# Nanobody substitutions against a Bacteroidota antibiotic biosynthesis monooxygenase

The target is an antibiotic biosynthesis monooxygenase from Bacteroidota: MIVRLVKLRFRESEIPSFLNNFEKVKSDIRAFKGCLYLELLKDAEDPSIFFTHSHWESDEALQGYRNSDLFKGIWANTKPKFSGKPEAWSTNSLDKQV

The starting nanobody, numbered sequentially along its chain: QVQLQESGGGLVQPGGSLRLSCAASGFTLINYFLYWVRQAPEKGLEWVSTITPGDGLTYYADSVKGRFTVSRDNAKNTLYLQMNSLKPEDAAQYYCAKDSDDYNDLYIDYRGQGTQVTVSS

Here is the predicted structure of the unmutated complex.
């Protein structure tokens, strides 16, 4: 299982349109083959910073999403709204306390 | 080495049309995501349109859907924006922008100098 974190920074004027688009596509992402979890996070202090937190069955599943027409369409709409270079991490859960 | 040059802006009345051009050099258009963005006075950059690499799928901001059409001419290495039914709120400096199809590079790195569109009665 891959735990994927993507940090996104938006121009303030584009934040409402980003959130509206996420509302439109979130169910399709969550239903994508091998997607186990999806959450949109907002930074507690900087209103321009957001994170997507997702779980994928494998790296193959994640790359299948990232190479899909679904992702291509989301990318085409989202990337031009950034105010800074995004960052991404693919991790393995090492120790989880519930 | 990568250069983008926008042209075709001007003064137009509400309801009028303009076609913007973006001449590219130093890269081949078909291989990249290409964008139109705009900036009005006192506003930040606003995404307008995207055309995808290869298959050339097109995407539009809600504010311009049905009125604007993005296209490319691969032989001329030129991106176009056909703007119809122009409104005062479309007045802005328009830029074309290039991005990488590198899956890990989620940031727009290149744009031209822009071309001004003015809409007034």
């Amino acid at each position: 299982m891959i735990v994927r974190l993507v940090k996104l920074r938006f121009r303030e004027s584009e934040i409402p349109s980003f959130l509206n688009n996420f509302e439109k596509v979130k169910s399709d992402i969550r239903a994508f083959k091998g997607c186990l979890y999806l959450e949109l996070l907002k930074d507690a202090e900087d209103p321009s910073i957001f994170f997507t937190h997702s779980h994928w069955e494998s790296d193959e599943a994640l790359q299948g999403y990232r190479n899909s027409d679904l992702f291509k369409g989301i990318w085409a709409n989202t990337k031009p709204k950034f105010s800074g270079k995004p960052e991404a991490w693919s991790t393995n859960s090492l120790d989880k306390q519930v | 080495q990568v250069q983008l040059q926008e042209s075709g802006g001007g003064l137009v009345q509400p309801g009028g049309s303009l076609r913007l051009s973006c001449a590219a050099s130093g890269f081949t258009l078909i291989n990249y995501f290409l964008y139109w963005v705009r900036q009005a006075p006192e506003k930040g950059l606003e995404w307008v349109s995207t055309i995808t690499p290869g298959d050339g799928l097109t995407y539009y901001a809600d504010s311009v859907k049905g009125r604007f059409t993005v296209s490319r001419d691969n032989a001329k290495n030129t991106l176009y924006l056909q703007m119809n039914s122009l409104k005062p709120e479309d007045a802005a400096q328009y830029y074309c922008a290039k991005d990488s199809d590198d899956y890990n590079d989620l940031y727009i790195d290149y744009r031209g100098q822009g071309t001004q569109v003015t809409v007034s009665s």

All structures and binding outcomes here are computed, not measured.

## Thr52 → Asp

Aspartate in place of Thr52, in the nanobody's CDR2, gives a poorer predicted binder. Threonine rests against target Lys72, and the mutant has no reliable pose. Although an acid beside a lysine sounds attractive, threonine's compact, neutral shape may matter more.

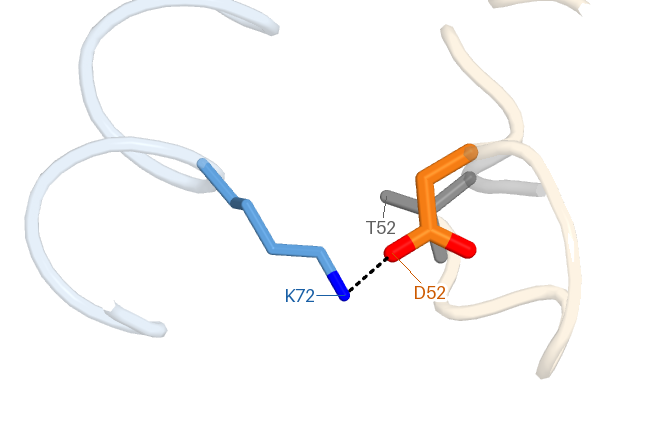
Aspartate in place of Thr52 near target Lys72, with the old side chain gray, the new one orange and the target's residues blue. Each close-up shows one of several predicted models, with close polar atoms joined by dashes; some don't hold up in repeat predictions, and the text doesn't count them.

## Tyr107 → Asn

With asparagine in place of Tyr107 in CDR3, the nanobody is a poorer predicted binder. Tyrosine covers target Phe82, Gly84 and Lys85, a loop surface that a small amide probably cannot span. The mutant's placement is uncertain.

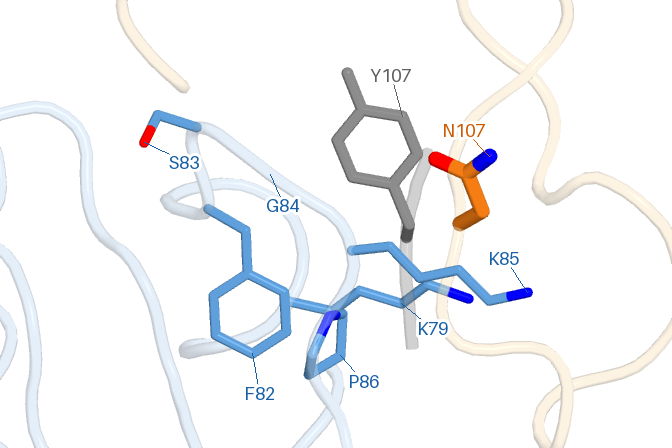
Asparagine in place of Tyr107, with target Phe82, Gly84 and Lys85.

## Thr52 → Asn, Tyr59 → Leu, Tyr103 → Ala

Asparagine in place of Thr52, leucine in place of Tyr59 and alanine in place of Tyr103 make a poorer predicted binder. Originally, Thr52 meets target Lys72, Tyr59 lies over target Gly73 and Ala76, and Tyr103 grazes target Asn67. Losing two rings may cost packing, but no dependable pose emerges to show it.

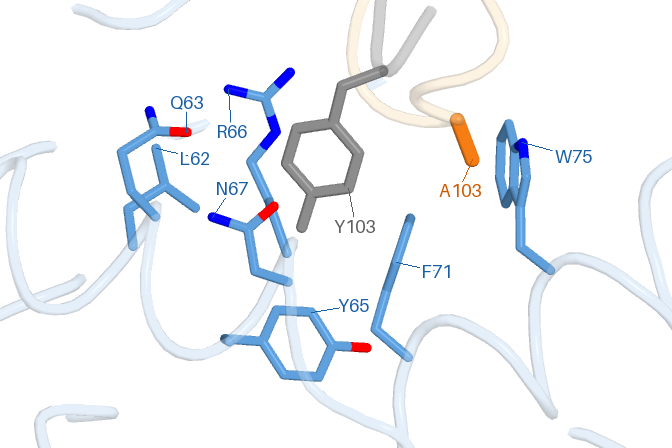
Alanine in place of Tyr103, with target Arg66, Asn67 and Trp75.

## Asn104 → Asp, Leu106 → Phe, Tyr107 → Trp

Aspartate in place of Asn104, phenylalanine in place of Leu106 and tryptophan in place of Tyr107 yield a better predicted binder, which becomes the running best.

Whereas Leu106 touches target Trp75 and Pro86, Phe106 lies along the target loop from Phe82 to Lys85, roughly taking over from Tyr107. Trp107 finds no lasting partner, and Asp104 brushes target Lys85 where asparagine makes no stable contact. A flat ring plausibly suits the backbone around target Gly84, though no substitution can be credited alone.

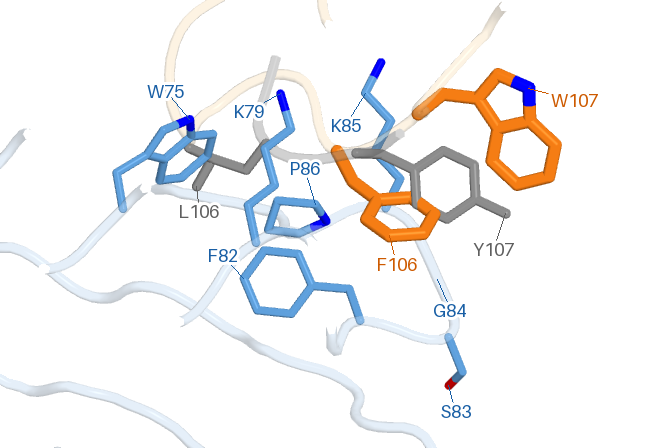
Phenylalanine in place of Leu106 and tryptophan in place of Tyr107, with target Trp75 and Phe82 through Pro86.

## Phe33 → Tyr, Asp99 → Arg, Tyr103 → Ser

The mutant with tyrosine in place of Phe33, arginine in place of Asp99 and serine in place of Tyr103 is a much poorer predicted binder. In the running best, Phe33 touches target Ala76, Asp99 forms a salt bridge with target Lys79, and Tyr103 now nestles against target Val6, Arg66, Phe71 and Trp75. Charge reversal and ring loss could each explain why the mutant lacks a credible pose.

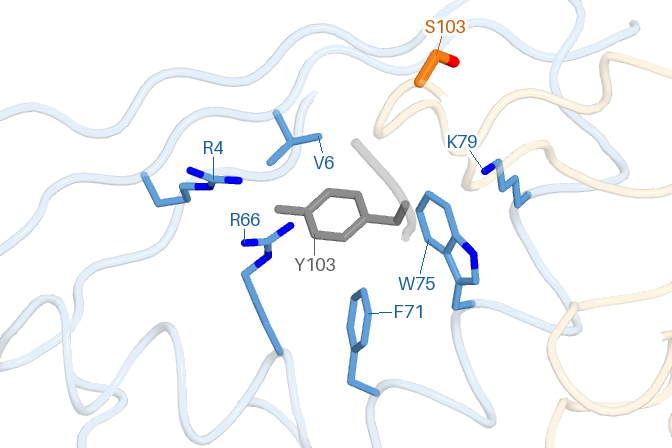
Serine in place of Tyr103, overlaid on the earlier pose, with target Val6, Arg66, Phe71 and Trp75.

## Asp105 → Gln

Glutamine in place of Asp105 gives a comparable predicted binder and is not kept. A backbone hydrogen bond to target Lys79 disappears without replacement, suggesting that this particular bond is dispensable.

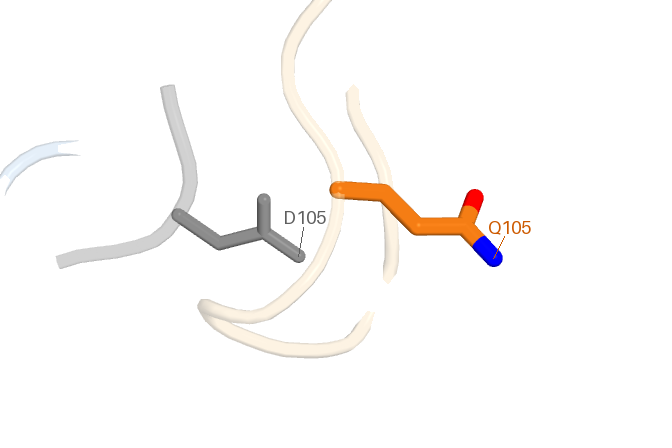
Glutamine in place of Asp105, with the old binder overlaid on the new pose and no target residue close enough to draw.

## Phe33 → Glu, Thr50 → Ile, Asp104 → Tyr

Combining glutamate in place of Phe33, isoleucine in place of Thr50 and tyrosine in place of Asp104 produces a far poorer predicted binder, with no settled pose. Phe33 and Thr50 both press on target Ala76, and Thr50 hydrogen-bonds to its backbone, while Asp104 only skims target Lys85. Disruption around that alanine seems the likelier cause.

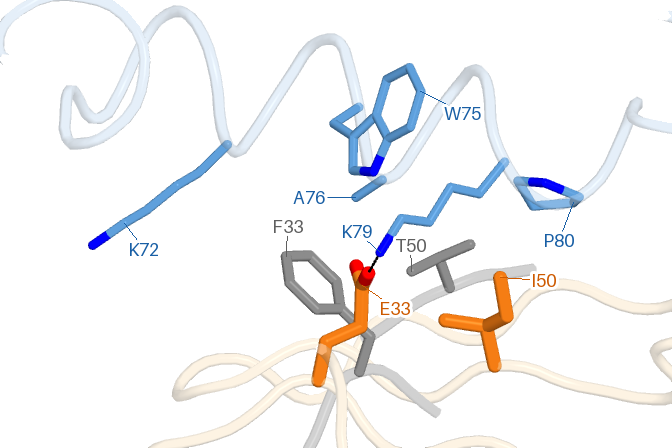
Glutamate in place of Phe33 and isoleucine in place of Thr50, with target Lys72, Ala76 and Pro80.

## Tyr59 → Thr

Threonine in place of Tyr59 leaves a much poorer predicted binder that cannot be placed reliably. The CDR2 tyrosine covers target Gly73 and Ala76. Such small residues leave a flat patch on a helix, which a ring can cover and threonine probably cannot reach.

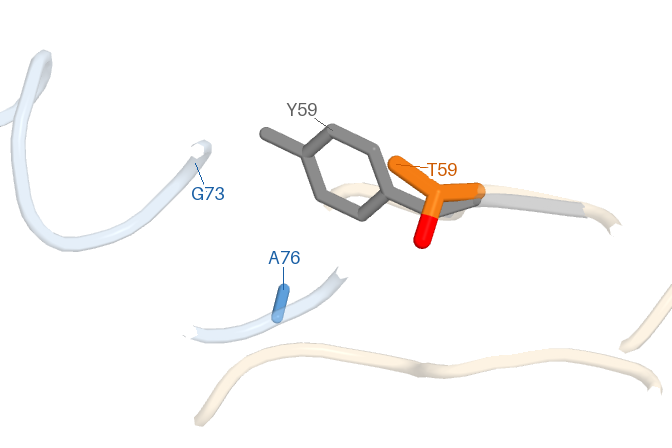
Threonine in place of Tyr59, overlaid on the earlier pose, with target Gly73 and Ala76.

## Phe106 → Trp

With tryptophan in place of Phe106, the mutant is about as good a predicted binder, and phenylalanine stays. The larger ring keeps target Phe82 through Lys85 and adds target Lys79 and Pro86. Broader contact need not improve predicted binding.

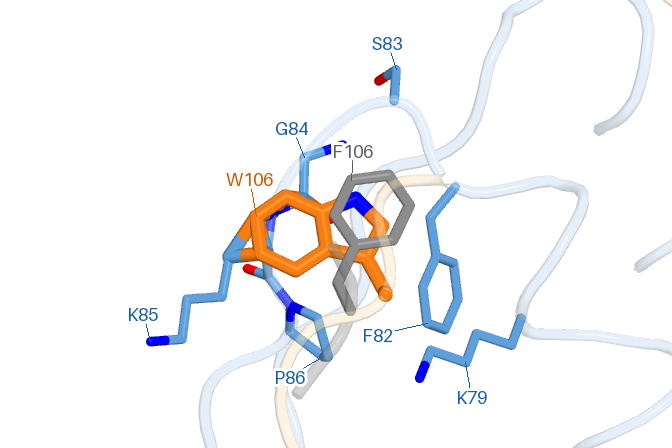
Tryptophan in place of Phe106, with target Lys79 and Phe82 through Pro86.

## Asp99 → Trp, Tyr103 → Ile, Trp107 → Gln

Tryptophan in place of Asp99, isoleucine in place of Tyr103 and glutamine in place of Trp107 make a far poorer predicted binder of uncertain pose. Since Trp107 has no persistent contact here, suspicion falls on removing the acid paired with target Lys79 and the ring against target Phe71 and Trp75.

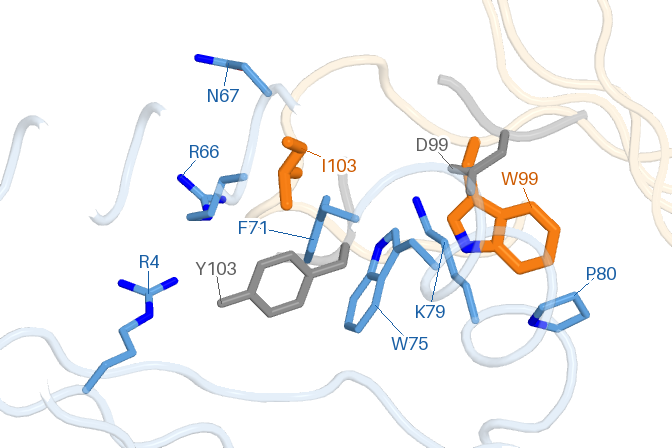
Isoleucine in place of Tyr103 and tryptophan in place of Asp99, with target Phe71, Trp75 and Lys79.

## Thr50 → Leu

Leucine in place of Thr50 results in a much poorer predicted binder, without a trustworthy pose. Leucine has no hydroxyl to offer the backbone of target Ala76, and its extra bulk may crowd the helix.

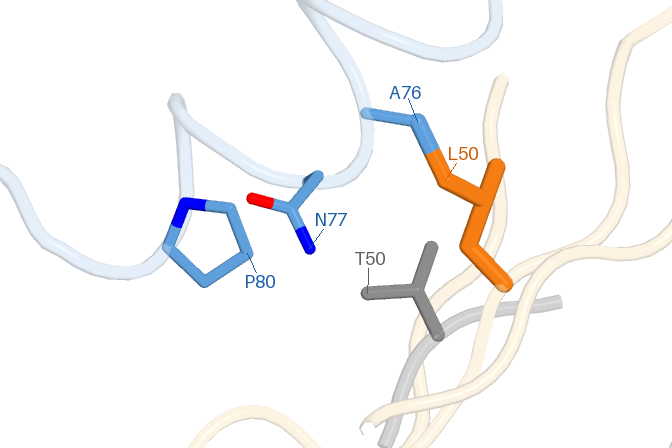
Leucine in place of Thr50, with target Ala76, Asn77 and Pro80.

## Phe33 → Ile

Carrying isoleucine in place of Phe33 in CDR1, the nanobody is a far poorer predicted binder. Its position on the target is unresolved. Both side chains are hydrophobic, so the contact with target Ala76 apparently depends on phenylalanine's shape or reach.

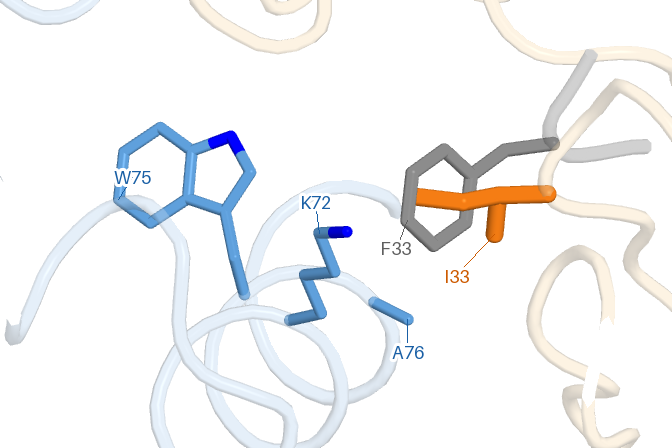
Isoleucine in place of Phe33, with target Lys72, Trp75 and Ala76.

## Leu34 → Met

Methionine in place of Leu34 gives a better predicted binder and joins the running best. Neither residue consistently touches the target, but binder Trp107 now settles against target Arg11 and Pro80. Position 34 usually faces a nanobody's core, so an indirect adjustment is plausible, although the contacts do not reveal how.

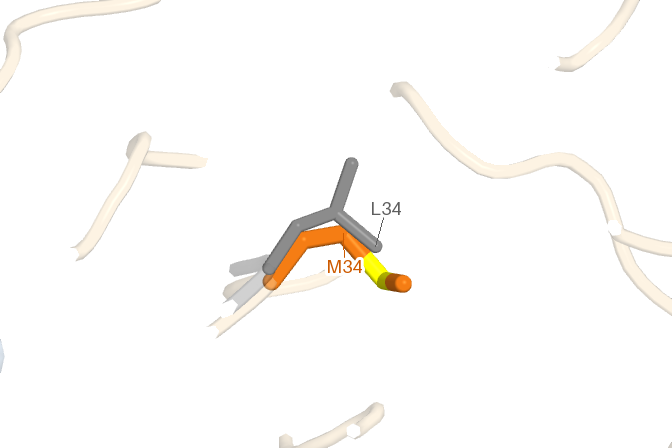
Methionine in place of Leu34, with no target residue close enough to draw.

## Tyr35 → Pro, Thr50 → Tyr, Pro53 → Leu

Together, proline in place of Tyr35, tyrosine in place of Thr50 and leucine in place of Pro53 yield a much poorer predicted binder, lacking a convincing pose. Tyr35 rests on target Pro80, Thr50 bonds to target Ala76, and Pro53 grazes target Lys72. Proline may distort the binder's strand, and tyrosine may overfill threonine's space.

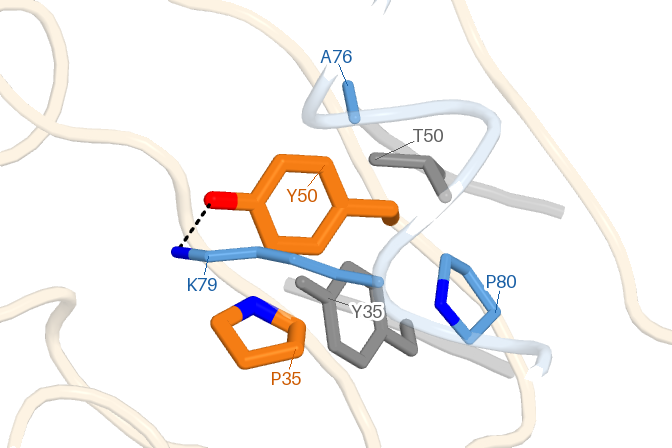
Tyrosine in place of Thr50 and proline in place of Tyr35, with target Ala76, Lys79 and Pro80.

## Phe33 → Arg, Ser100 → Tyr, Tyr103 → Ile

With arginine in place of Phe33, tyrosine in place of Ser100 and isoleucine in place of Tyr103, the mutant is a far poorer predicted binder and has no clear placement. Beforehand, Phe33 meets target Lys72 and Ala76, Ser100 has a backbone hydrogen bond with target Lys79, and Tyr103 contacts target Trp75, Pro86 and Ala88. Removing both rings and putting positive charge near a lysine may each contribute.

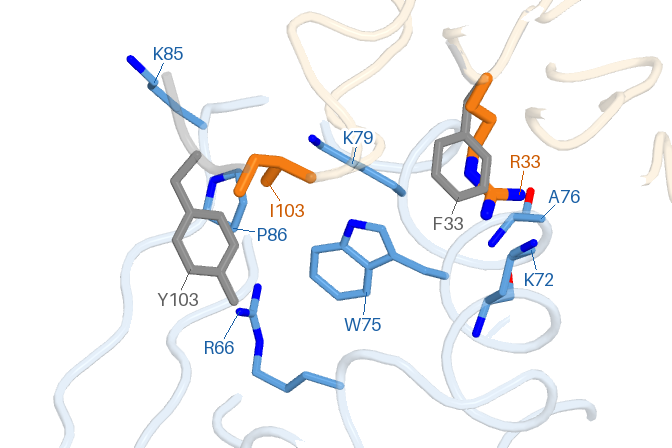
Isoleucine in place of Tyr103 and arginine in place of Phe33, overlaid on the earlier pose, with target Lys72, Trp75, Ala76 and Pro86.

## Phe33 → Tyr, Thr52 → Glu, Asp101 → Phe

Tyrosine in place of Phe33, glutamate in place of Thr52 and phenylalanine in place of Asp101 produce a much poorer predicted binder. Phe33 and Thr52 both touch target Lys72, while Asp101 has a backbone hydrogen bond with target Arg66. The result echoes the earlier acid at position 52, but with combined substitutions and a doubtful pose, the cause stays open.

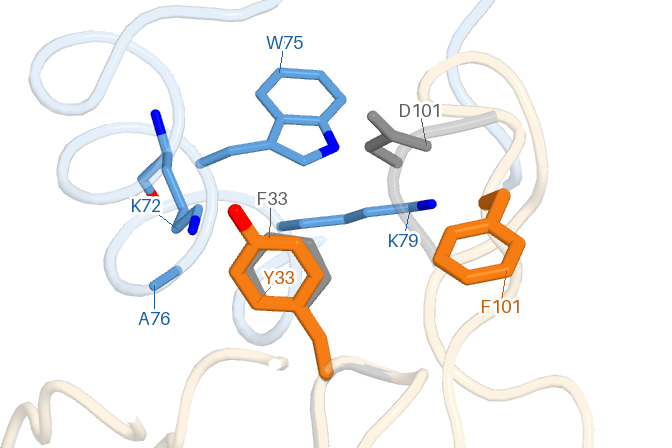
Phenylalanine in place of Asp101 and tyrosine in place of Phe33, overlaid on the earlier pose, with target Lys72, Trp75 and Ala76.

## Asp55 → Glu

Glutamate in place of Asp55 makes a poorer predicted binder. Aspartate forms a salt bridge with target Lys72 despite the like charge of nearby target Asp69. Glutamate holds no stable contact, and binder Thr52 also loses the lysine. Side-chain length appears to matter even when charge is preserved.

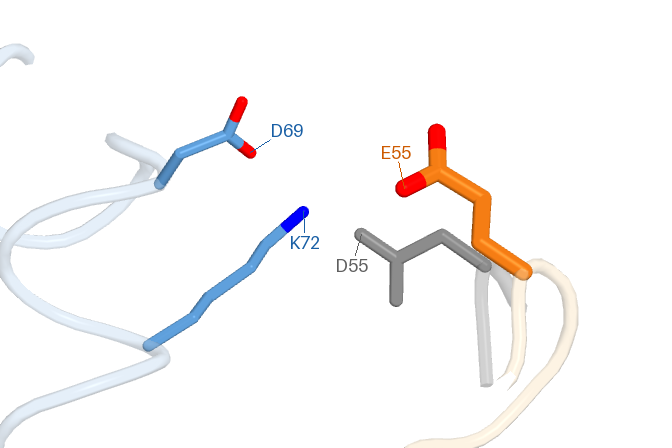
Glutamate in place of Asp55, with target Asp69 and Lys72.

## Asp101 → Tyr

With tyrosine in place of Asp101, the mutant is a better predicted binder and the new running best. It trades a backbone hydrogen bond with target Arg66 for packing against target Phe71 and Lys72, while binder Pro53 gains a backbone hydrogen bond to that lysine. The ring probably suits its aromatic neighbor and the lysine's hydrocarbon stem.

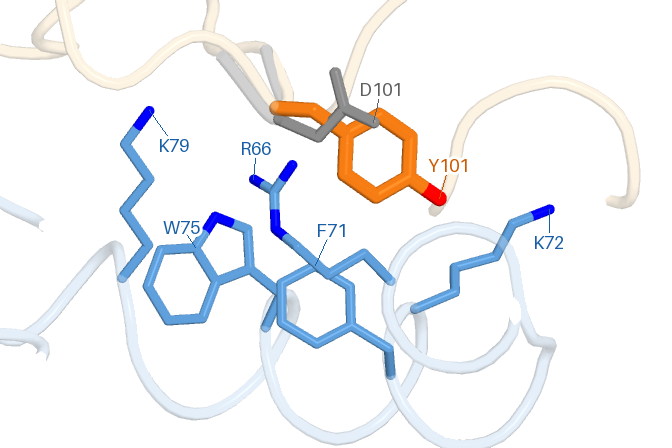
Tyrosine in place of Asp101, with target Arg66, Phe71 and Lys72.

## Asp102 → Gln

Glutamine in place of Asp102 gives a far poorer predicted binder. A backbone hydrogen bond to target Lys79 dwindles to a glancing touch, binder Ser100 loses its own bond there, and binder Phe33 and Pro53 release target Lys72. New contacts from binder Leu45, Asp104 and Phe106 to target Ser13, Arg66 and Pro86, respectively, do not compensate. These widespread shifts suggest that Asp102 helps position CDR3.

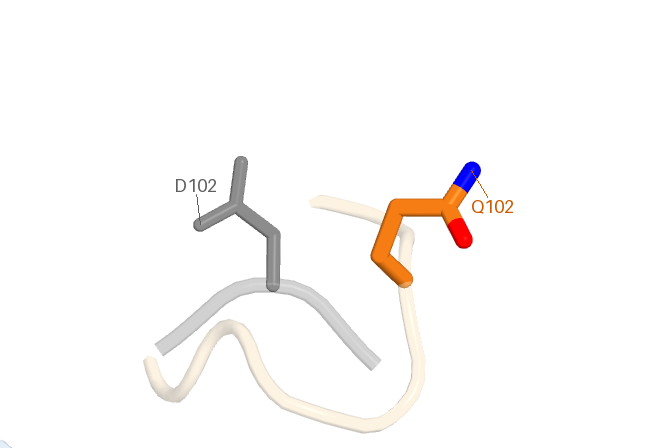
Glutamine in place of Asp102, with no target residue close enough to draw.

## The final design and what the target favors

The overall best carries Met34, Tyr101, Asp104, Phe106 and Trp107, and is a far better predicted binder than the start, with a confidently modelled interface.

Its sequence: QVQLQESGGGLVQPGGSLRLSCAASGFTLINYFMYWVRQAPEKGLEWVSTITPGDGLTYYADSVKGRFTVSRDNAKNTLYLQMNSLKPEDAAQYYCAKDSYDYDDFWIDYRGQGTQVTVSS

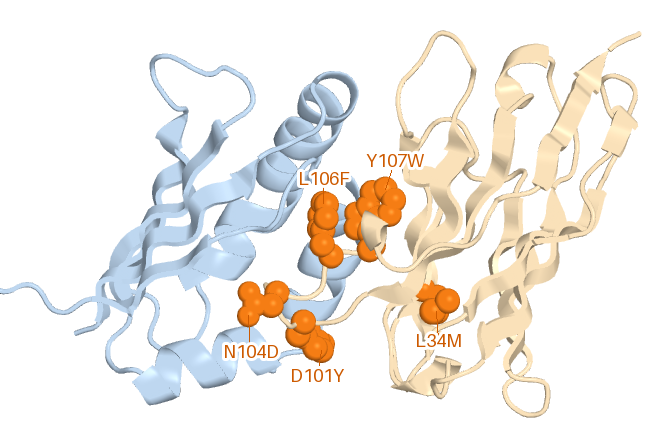
The final complex, with the target pale blue, the binder pale orange and side chains that differ from the start as orange spheres.

Along the target's helical surface from Phe71 to Pro80, the predictions favor binder rings at Phe33, Tyr59, Tyr101 and probably Tyr103, with compact threonines at 50 and 52. The target loop from Phe82 to Lys85 accepts phenylalanine or tryptophan at binder position 106. Binder Tyr35, Trp47 and Trp107 gather around target Pro80, and Leu45 meets target Arg11, though their individual contributions are untested. Away from direct contact, methionine is preferred to leucine at 34.

The predictions also favor short acids near the target's lysines: binder Asp55 for Lys72, and Asp102 and probably Asp99 for Lys79. They argue against lengthening Asp55, replacing Asp102 with glutamine, enlarging Thr50, putting an acid at 52, or trading the helix-facing rings for smaller side chains.